# Editing a nanobody against Naegleria profilin

This site on Naegleria profilin, an actin-binding protein, posed a problem of mixed chemistry. A binder had to cover aromatic rings and small helical residues while accommodating exposed backbone groups and a lysine at the edge.

Target sequence: MATLPWTQWVQGALLAPSAASGVEAVLLIGKDGAMWGLAGNWNVSPTEAQSLAALLKGWTEQSAPISPTFAGSKFMGIRCDGTEFVCNGPNKTAAVGVVCPKTVVVAMGKLEQARTISAAIGKAVSAVNEYL

Starting nanobody: QVQLQESGGGLVQAGGSLRLSCAASGSTSSIIYMGWYRQAPGKEREFVAGIARNGSTTYADSVKGRFTISRDNDTVYLQMNSLKPEDTAVYYCAAFARLSGSGRNLKSYWGQGTQVTVSS

Predicted complex (target, then binder):
């Protein structure tokens, strides 16, 4: 989106190298639920971003897996470890999220590629981690 | 304010090499990430390569293994090897800078572009 300040960064860092990673769409939000960036033709709404932030308040590895909604589709949580969560979506998709100090990065792709999606998020986050 | 100046474009035969440079000036301490984008006629601008302040690099799939991004202070370079006709485009340097205060406030700065033409 042209109005979100981090969209071009996530397009380059996460979406452009997608053939190896499997990343098809990316959402970057602040922990207050504000949208920072959105890429990959994924119509996540501000209400959905706020709901994700709310689900993650006080979240720990002992919490139940979360089941957020993205672009109108419910993603059913399958695991979490207090910093990363993985959710199944429709048509064998997955959303993989990483919780950073100020933000949450979520990448969507095929469920079978969840591990490479997770690795891609880790690489991109580590490049600018003091800002996320 | 950040200003970017690209150089190093030109005409080259397929299989050849070029090295692009991008000199940043102004408030460069605020820059957290720099990169190269390209735009061919009739196509959207696409990411090519990027480099973070800590030296971490990222490449688009189409250029991985052929292009290398590097940085020396506030100058970023793109070494382009094994060039193909589909690499023909205007190449733009970009810098992403943190504005004071909120981490959400990221501003992009762009150069005017340098033409790369790869003939078959």
């Amino acid at each position: 989106m042209a109005t979100l300040p981090w969209t071009q960064w996530v397009q380059g860092a996460l979406l452009a190298p997608s053939a190896a990673s499997g990343v098809e769409a990316v959402l970057l939000i602040g922990k207050d639920g504000a949208m920072w960036g959105l890429a990959g033709n994924w119509n996540v709404s501000p209400t959905e971003a706020q709901s994700l932030a709310a689900l993650l308040k006080g979240w720990t590895e002992q919490s139940a897996p979360i089941s957020p909604t993205f672009a109108g589709s419910k993603f059913m949580g399958i695991r979490c470890d207090g910093t990363e969560f993985v959710c199944n979506g429709p048509n064998k998709t997955a959303a993989v999220g990483v919780v950073c100090p100020k933000t949450v990065v979520v990448a969507m792709g095929k469920l079978e590629q969840a591990r490479t999606i997770s690795a891609a998020i880790g690489k991109a986050v580590s490049a600018v981690n003091e800002y996320l | 304010q950040v200003q970017l100046q690209e150089s190093g474009g030109g005409l080259v035969q397929a299989g050849g090499s070029l090295r692009l440079s991008c000199a940043a000036s102004g408030s460069t301490s605020s820059i957290i990430y720099m990169g190269w984008y390209r735009q061919a006629p009739g196509k959207e601008r696409e990411f090519v390569a990027g480099i973070a302040r800590n030296g971490s690099t990222t490449y688009a799939d189409s250029v991985k293994g052929r292009f290398t991004i590097s940085r020396d202070n506030d100058t970023v370079y793109l070494q382009m090897n094994s060039l193909k006709p589909e690499d023909t485009a205007v190449y733009y340097c970009a810098a992403f800078a943190r504005l004071s205060g909120s981490g959400r406030n990221l501003k992009s700065y762009w150069g005017q572009g340098t033409q790369v033409t790869v003939s078959s």

All structures and outcomes here were computed, and none was confirmed by experiment. Residues are numbered sequentially along each chain, without an antibody numbering scheme. Each edit was made on the running best, initially the starting nanobody.

## Trial 1

Ser56 in the binder's CDR2 rested against target Ala127 and was changed to Asp. Predicted binding was severely impaired. The variant could not be placed reliably, so its contacts were unknown, though a carboxylate beside a nonpolar methyl group may have been costly to desolvate.

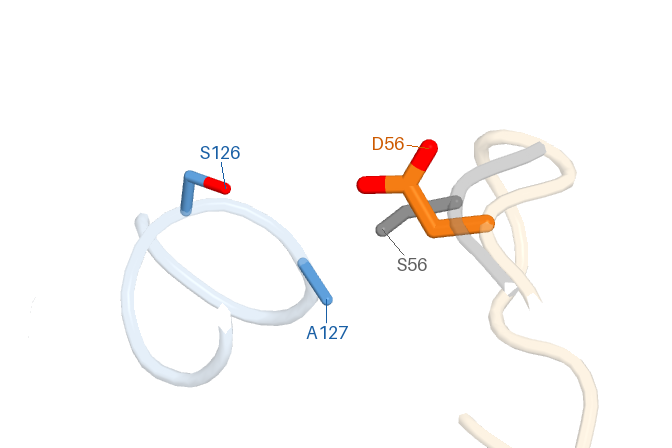
Ser56 to Asp near Ser126 and Ala127, with the old side chain gray, the new one orange and target residues blue. The close-ups each come from a single predicted structure, whose polar contacts are dashed; the text follows the consensus of the predictions, so the two can differ.

## Trial 2

Thr58 in CDR2, which touched target Ala13 and Pro17, became Gly. With this edit, the nanobody was predicted to bind more loosely. Gly58 kept no consistent contact, and the backbone hydrogen bond from binder Thr57 to target Lys123 disappeared. Removing the side chain probably uncovered a nonpolar patch.

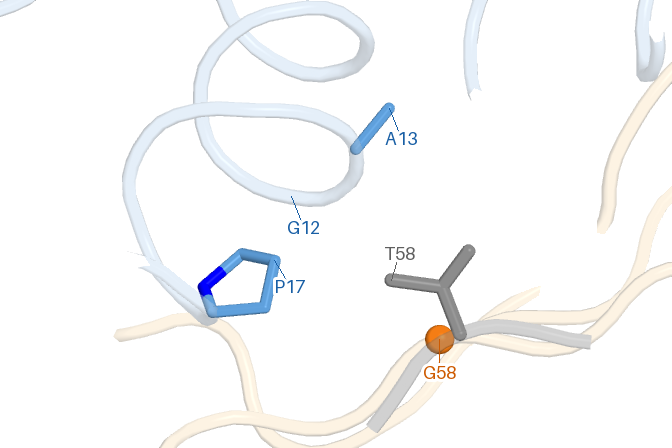
Thr58 to Gly, with target Gly12, Ala13 and Pro17.

## Trial 3

The same Thr58, against target Ala13 and Pro17, next became Ser. Relative to the running best, this was predicted to be detrimental to binding. Ser58 hydrogen-bonded to the backbone of target Gly12 but left both former partners, suggesting that the new bond could not replace threonine's methyl group.

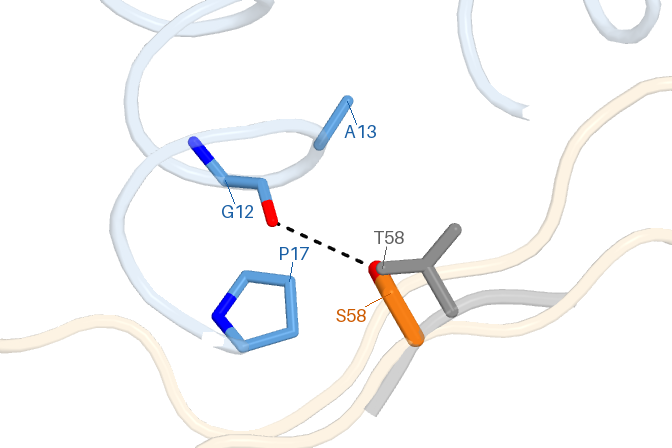
Thr58 to Ser, with target Gly12, Ala13 and Pro17.

## Trial 4

Ile32 in CDR1 lay against target Trp6 and Tyr131 and was edited to Tyr. Its computed binding was judged far worse than the running best's. No dependable arrangement of the complex emerged. The phenol ring may have fitted poorly between the target's own rings.

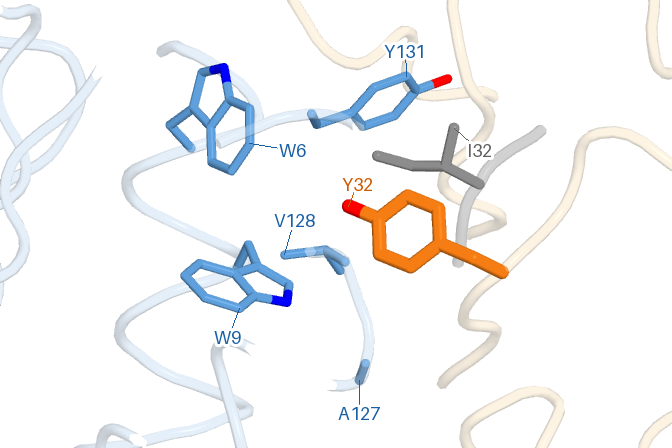
Ile32 to Tyr, with target Trp6, Trp9, Ala127, Val128 and Tyr131.

## Trial 5

Arg98 in CDR3 was changed to Ile. The arginine had touched target Tyr131 and sat close to the positive charge of target Lys102. Predicted binding improved, and Ile98 was carried forward. It kept the Tyr131 contact, probably offering the ring a nonpolar partner while relieving the charge repulsion.

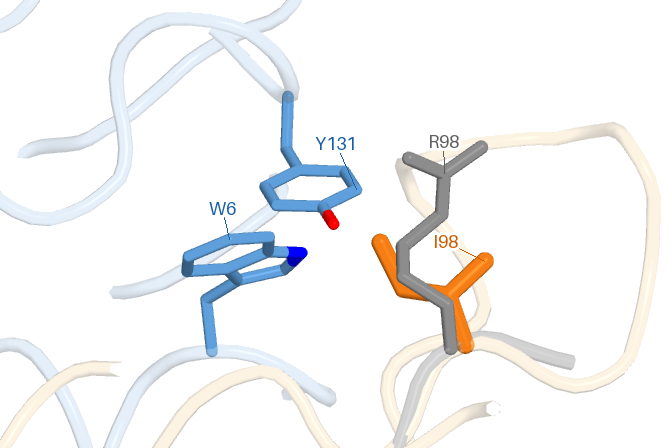
Arg98 to Ile, with target Trp6 and Tyr131.

## Trial 6

Ile32, still against target Trp6 and Tyr131, became Leu. The resulting binder was predicted to hold the target much more loosely. Leu32 kept both partners and reached target Val128, while binder Arg53 gained a hydrogen bond to Tyr131. However, binder Ser56 left target Ala127, and binder Asp61 lost a backbone bond to target Ala16. As with Tyr, a departure from isoleucine's shape may have disturbed the fit.

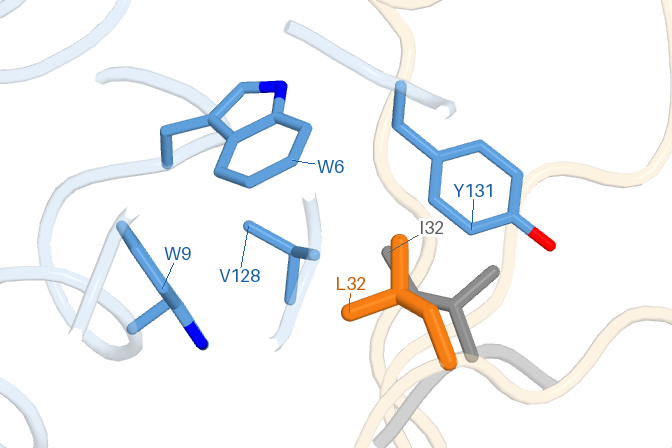
Ile32 to Leu, with target Trp6, Trp9, Val128 and Tyr131.

## Trial 7

Arg104 in CDR3, which lay against target Trp36 and hydrogen-bonded to the backbone of target Met35, was changed to His. This was predicted to be strongly detrimental to binding. His104 retained only the Trp36 contact, and its shorter side chain perhaps covered too little of this surface.

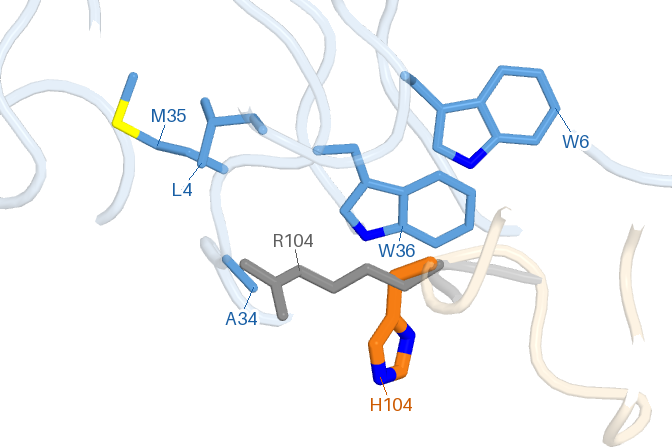
Arg104 to His, with target Leu4, Trp6, Ala34, Met35 and Trp36.

## Trial 8

Arg104, with the same ties to target Met35 and Trp36, then became Pro. Against the running best, modelled binding was far worse. Pro104 also touched only Trp36. Its short reach and constrained backbone could both have contributed.

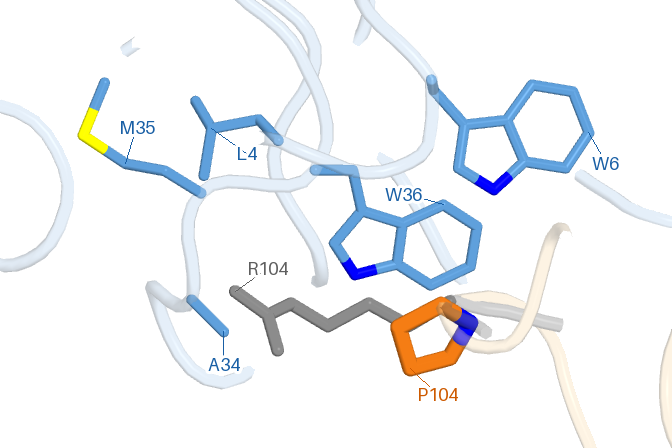
Arg104 to Pro, with target Leu4, Trp6, Ala34, Met35 and Trp36.

## Trial 9

Gly103 in CDR3 made a hydrogen bond through its backbone to target Trp6 and was edited to Ser. Computed binding improved, and Ser103 joined Ile98 in the running best. Serine kept that bond, touched target Trp36 and Tyr131, and hydrogen-bonded to target Lys102 and the Tyr131 backbone. A small hydroxyl side chain apparently filled unused space beside polar partners.

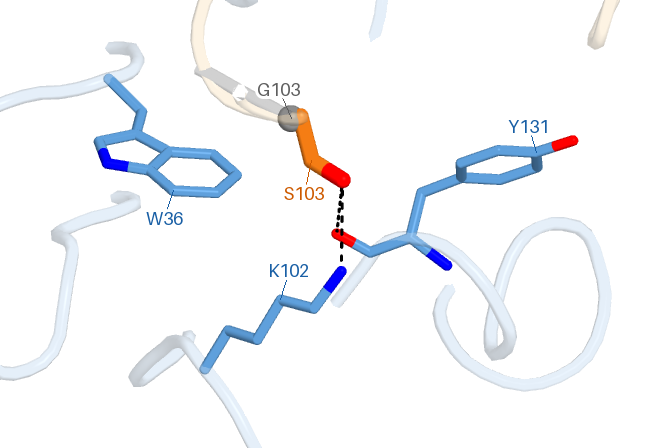
Gly103 to Ser, with target Trp36, Lys102 and Tyr131.

## Trial 10

Tyr33 in CDR1, which lay against target Trp9, became Phe. The nanobody was then predicted to bind more loosely. Phe33 still met Trp9, so the contacts did not explain the cost of removing the hydroxyl.

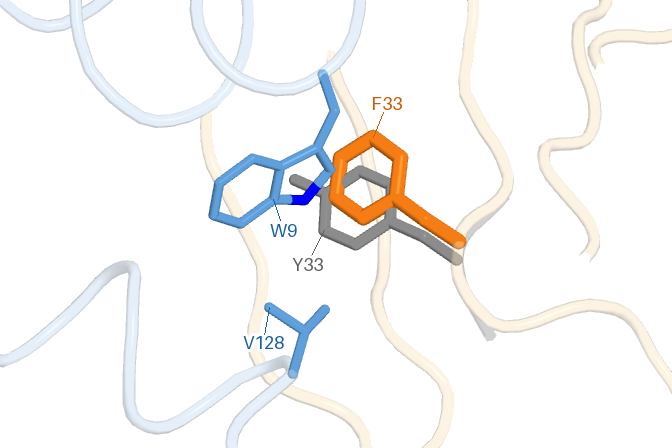
Tyr33 to Phe, with target Trp9 and Val128.

## Trial 11

Arg104 was changed to Tyr. In the running best, it now touched target Pro5 and Trp36, bonded through its backbone to target Trp6, and bonded to the target's Met35 backbone. The edit was predicted to be about neutral for binding, and Arg stayed. Tyr104 lost the hydrogen bonds but covered both Pro5 and Trp36. A large side chain may therefore have mattered more than charge, although His and Pro were tried before Ser103 was present.

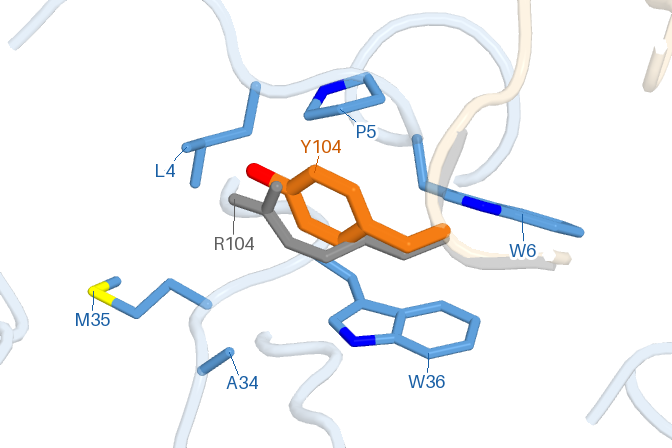
Arg104 to Tyr, with target Leu4, Pro5, Trp6, Ala34, Met35 and Trp36.

## Trial 12

Binder Ile98, resting on target Tyr131, became Asn. Its computed binding was judged far worse than the running best's. Asn98 still touched Tyr131. Elsewhere, binder Ile32 reached target Val128, and binder Asp61 lost its bond to the backbone of target Ser18. A polar amide was probably a poor substitute for hydrocarbon against the ring.

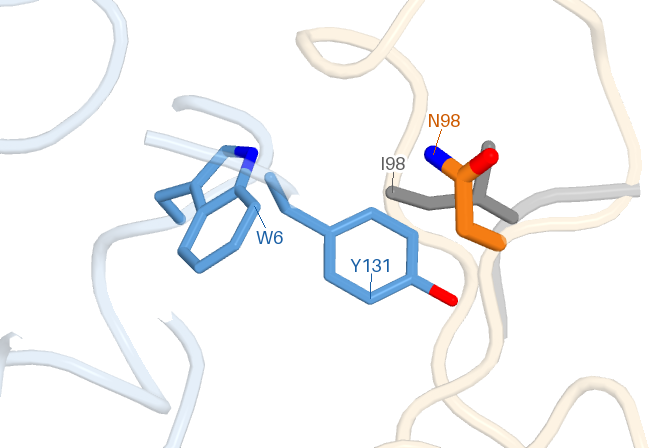
Ile98 to Asn, with target Trp6 and Tyr131.

## Trial 13

Leu106 in CDR3 contacted target Pro5 and Trp6 and was edited to Ile. Predicted binding was impaired. Ile106 kept both partners, but binder Arg104 lost its backbone bond to Trp6. Branching nearer the backbone may have shifted the loop.

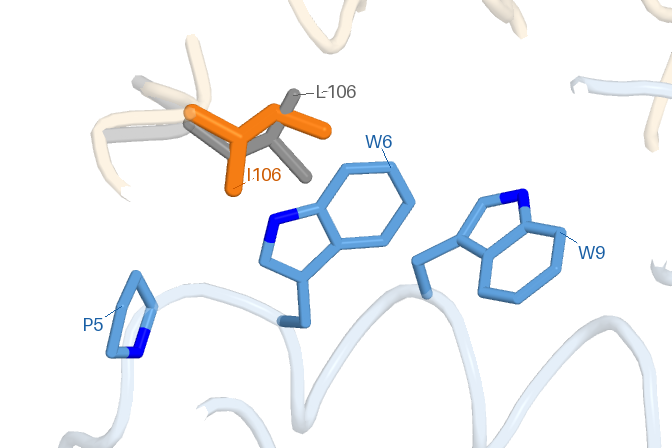
Leu106 to Ile, with target Pro5, Trp6 and Trp9.

## Trial 14

Binder Ser103, which engaged target Trp6, Trp36, Lys102 and Tyr131, became Thr. The variant was predicted to bind about as before, and Ser was retained. Thr103 kept the interactions with Trp6 and Tyr131 but lost those with Trp36 and Lys102, suggesting that the latter pair was dispensable.

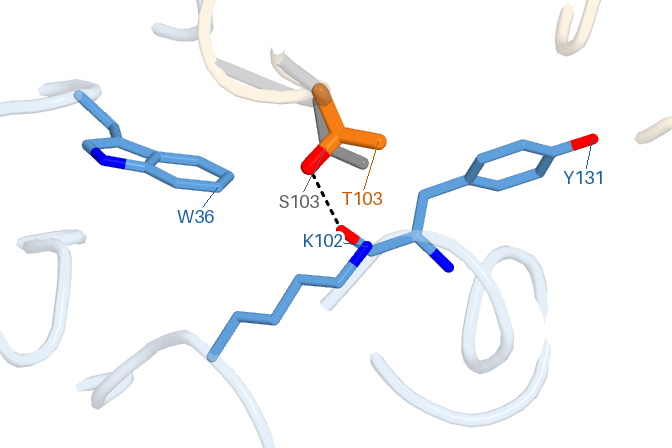
Ser103 to Thr, with target Trp36, Lys102 and Tyr131.

## Trial 15

Ser103, with those same partners, was next changed to Arg. Relative to the running best, this was expected to be detrimental to binding. Arg103 still contacted all of them, but traded the hydrogen bonds to target Lys102 and the Tyr131 backbone for one to the backbone of target Glu130. Its positive charge lay near Lys102, which probably added repulsion.

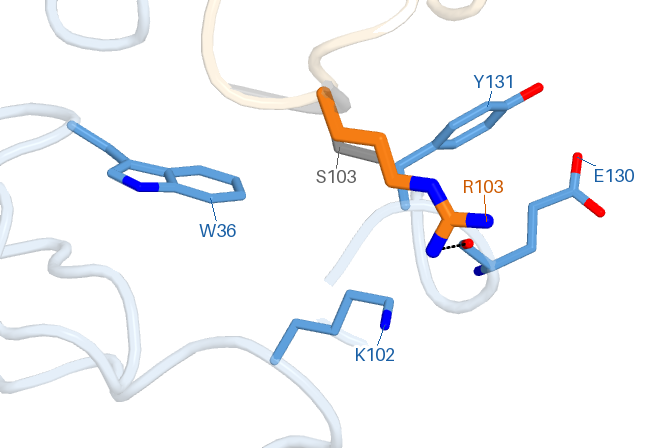
Ser103 to Arg, with target Trp36, Lys102, Glu130 and Tyr131.

## Trial 16

Binder Ile98, against target Tyr131, was edited to His. Modelled binding was judged far worse. His98 kept the contact, while binder Asn54 lost its hydrogen bond to the backbone of target Ser126. Together with Arg and Asn, this suggested that polar side chains suited the position poorly.

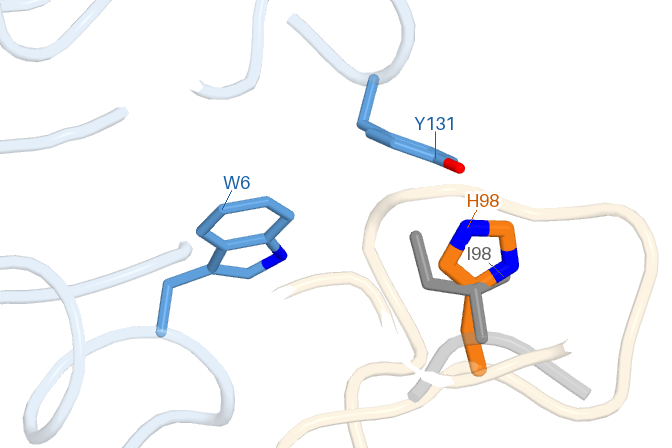
Ile98 to His, with target Trp6 and Tyr131.

## Trial 17

Binder Thr58, touching target Ala13 and Pro17, became Ile. Predicted binding improved, and the edit was kept. Ile58 contacted only Ala13, and binder Phe96 gained target Trp9. Binder Asp61 lost bonds to the backbone of target Ala16 and Ser18, and binder Leu106 left target Pro5. These contacts alone did not explain the gain, but the order of Gly and Ser below Thr, and Ile above it, suggested a preference for nonpolar bulk.

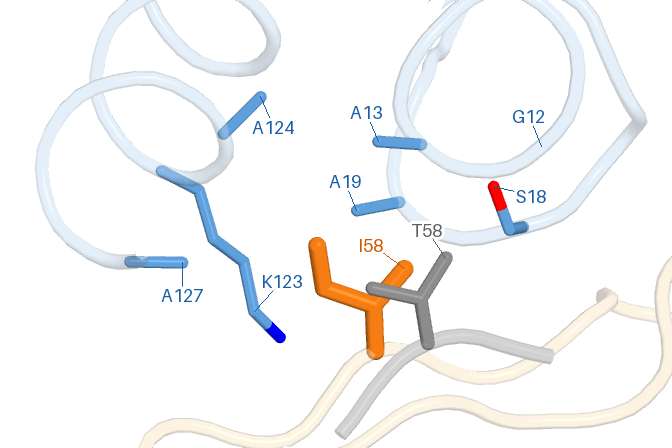
Thr58 to Ile, with target Gly12, Ala13, Ser18, Ala19, Lys123, Ala124 and Ala127.

## The final design

The best design combined Arg98 to Ile, Gly103 to Ser and Thr58 to Ile. It was predicted to bind far better than the starting nanobody, with a confidently modelled interface.

Final nanobody: QVQLQESGGGLVQAGGSLRLSCAASGSTSSIIYMGWYRQAPGKEREFVAGIARNGSTIYADSVKGRFTISRDNDTVYLQMNSLKPEDTAVYYCAAFAILSGSSRNLKSYWGQGTQVTVSS

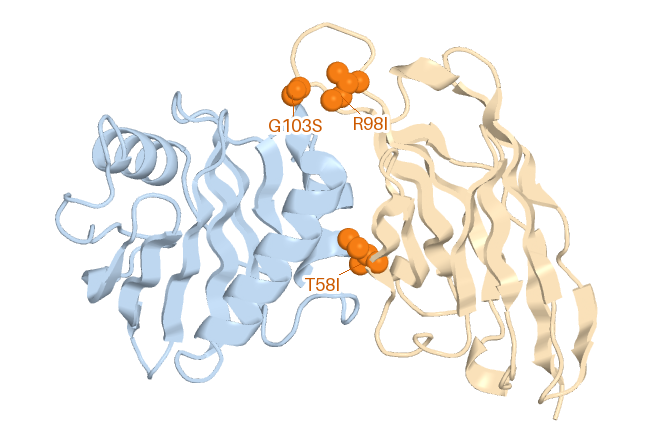
The final complex, with the target pale blue, the binder pale orange and side chains that differ from the start as orange spheres.

## What this target wants from a binder

The predictions favored closely fitted nonpolar side chains over the target's aromatic residues: binder Ile32 against Trp6 and Tyr131, Ile98 against Tyr131, and Leu106 against Trp6. Shape mattered, since exchanging Ile and Leu at 32 or 106 weakened predicted binding. Binder position 33 preferred Tyr to Phe beside target Trp9, and position 58 did best with Ile over target Ala13.

In CDR3, the predictions favored a small hydroxyl residue, Ser or Thr, at 103, bonding to the target's Tyr131 backbone. Position 104 accepted a large residue, Arg or Tyr, spanning target Pro5 and Trp36.

They disfavored positive charge near target Lys102 and, on the binder, polar residues at 98, Asp at 56, Tyr at 32, Gly or Ser at 58, and His or Pro at 104.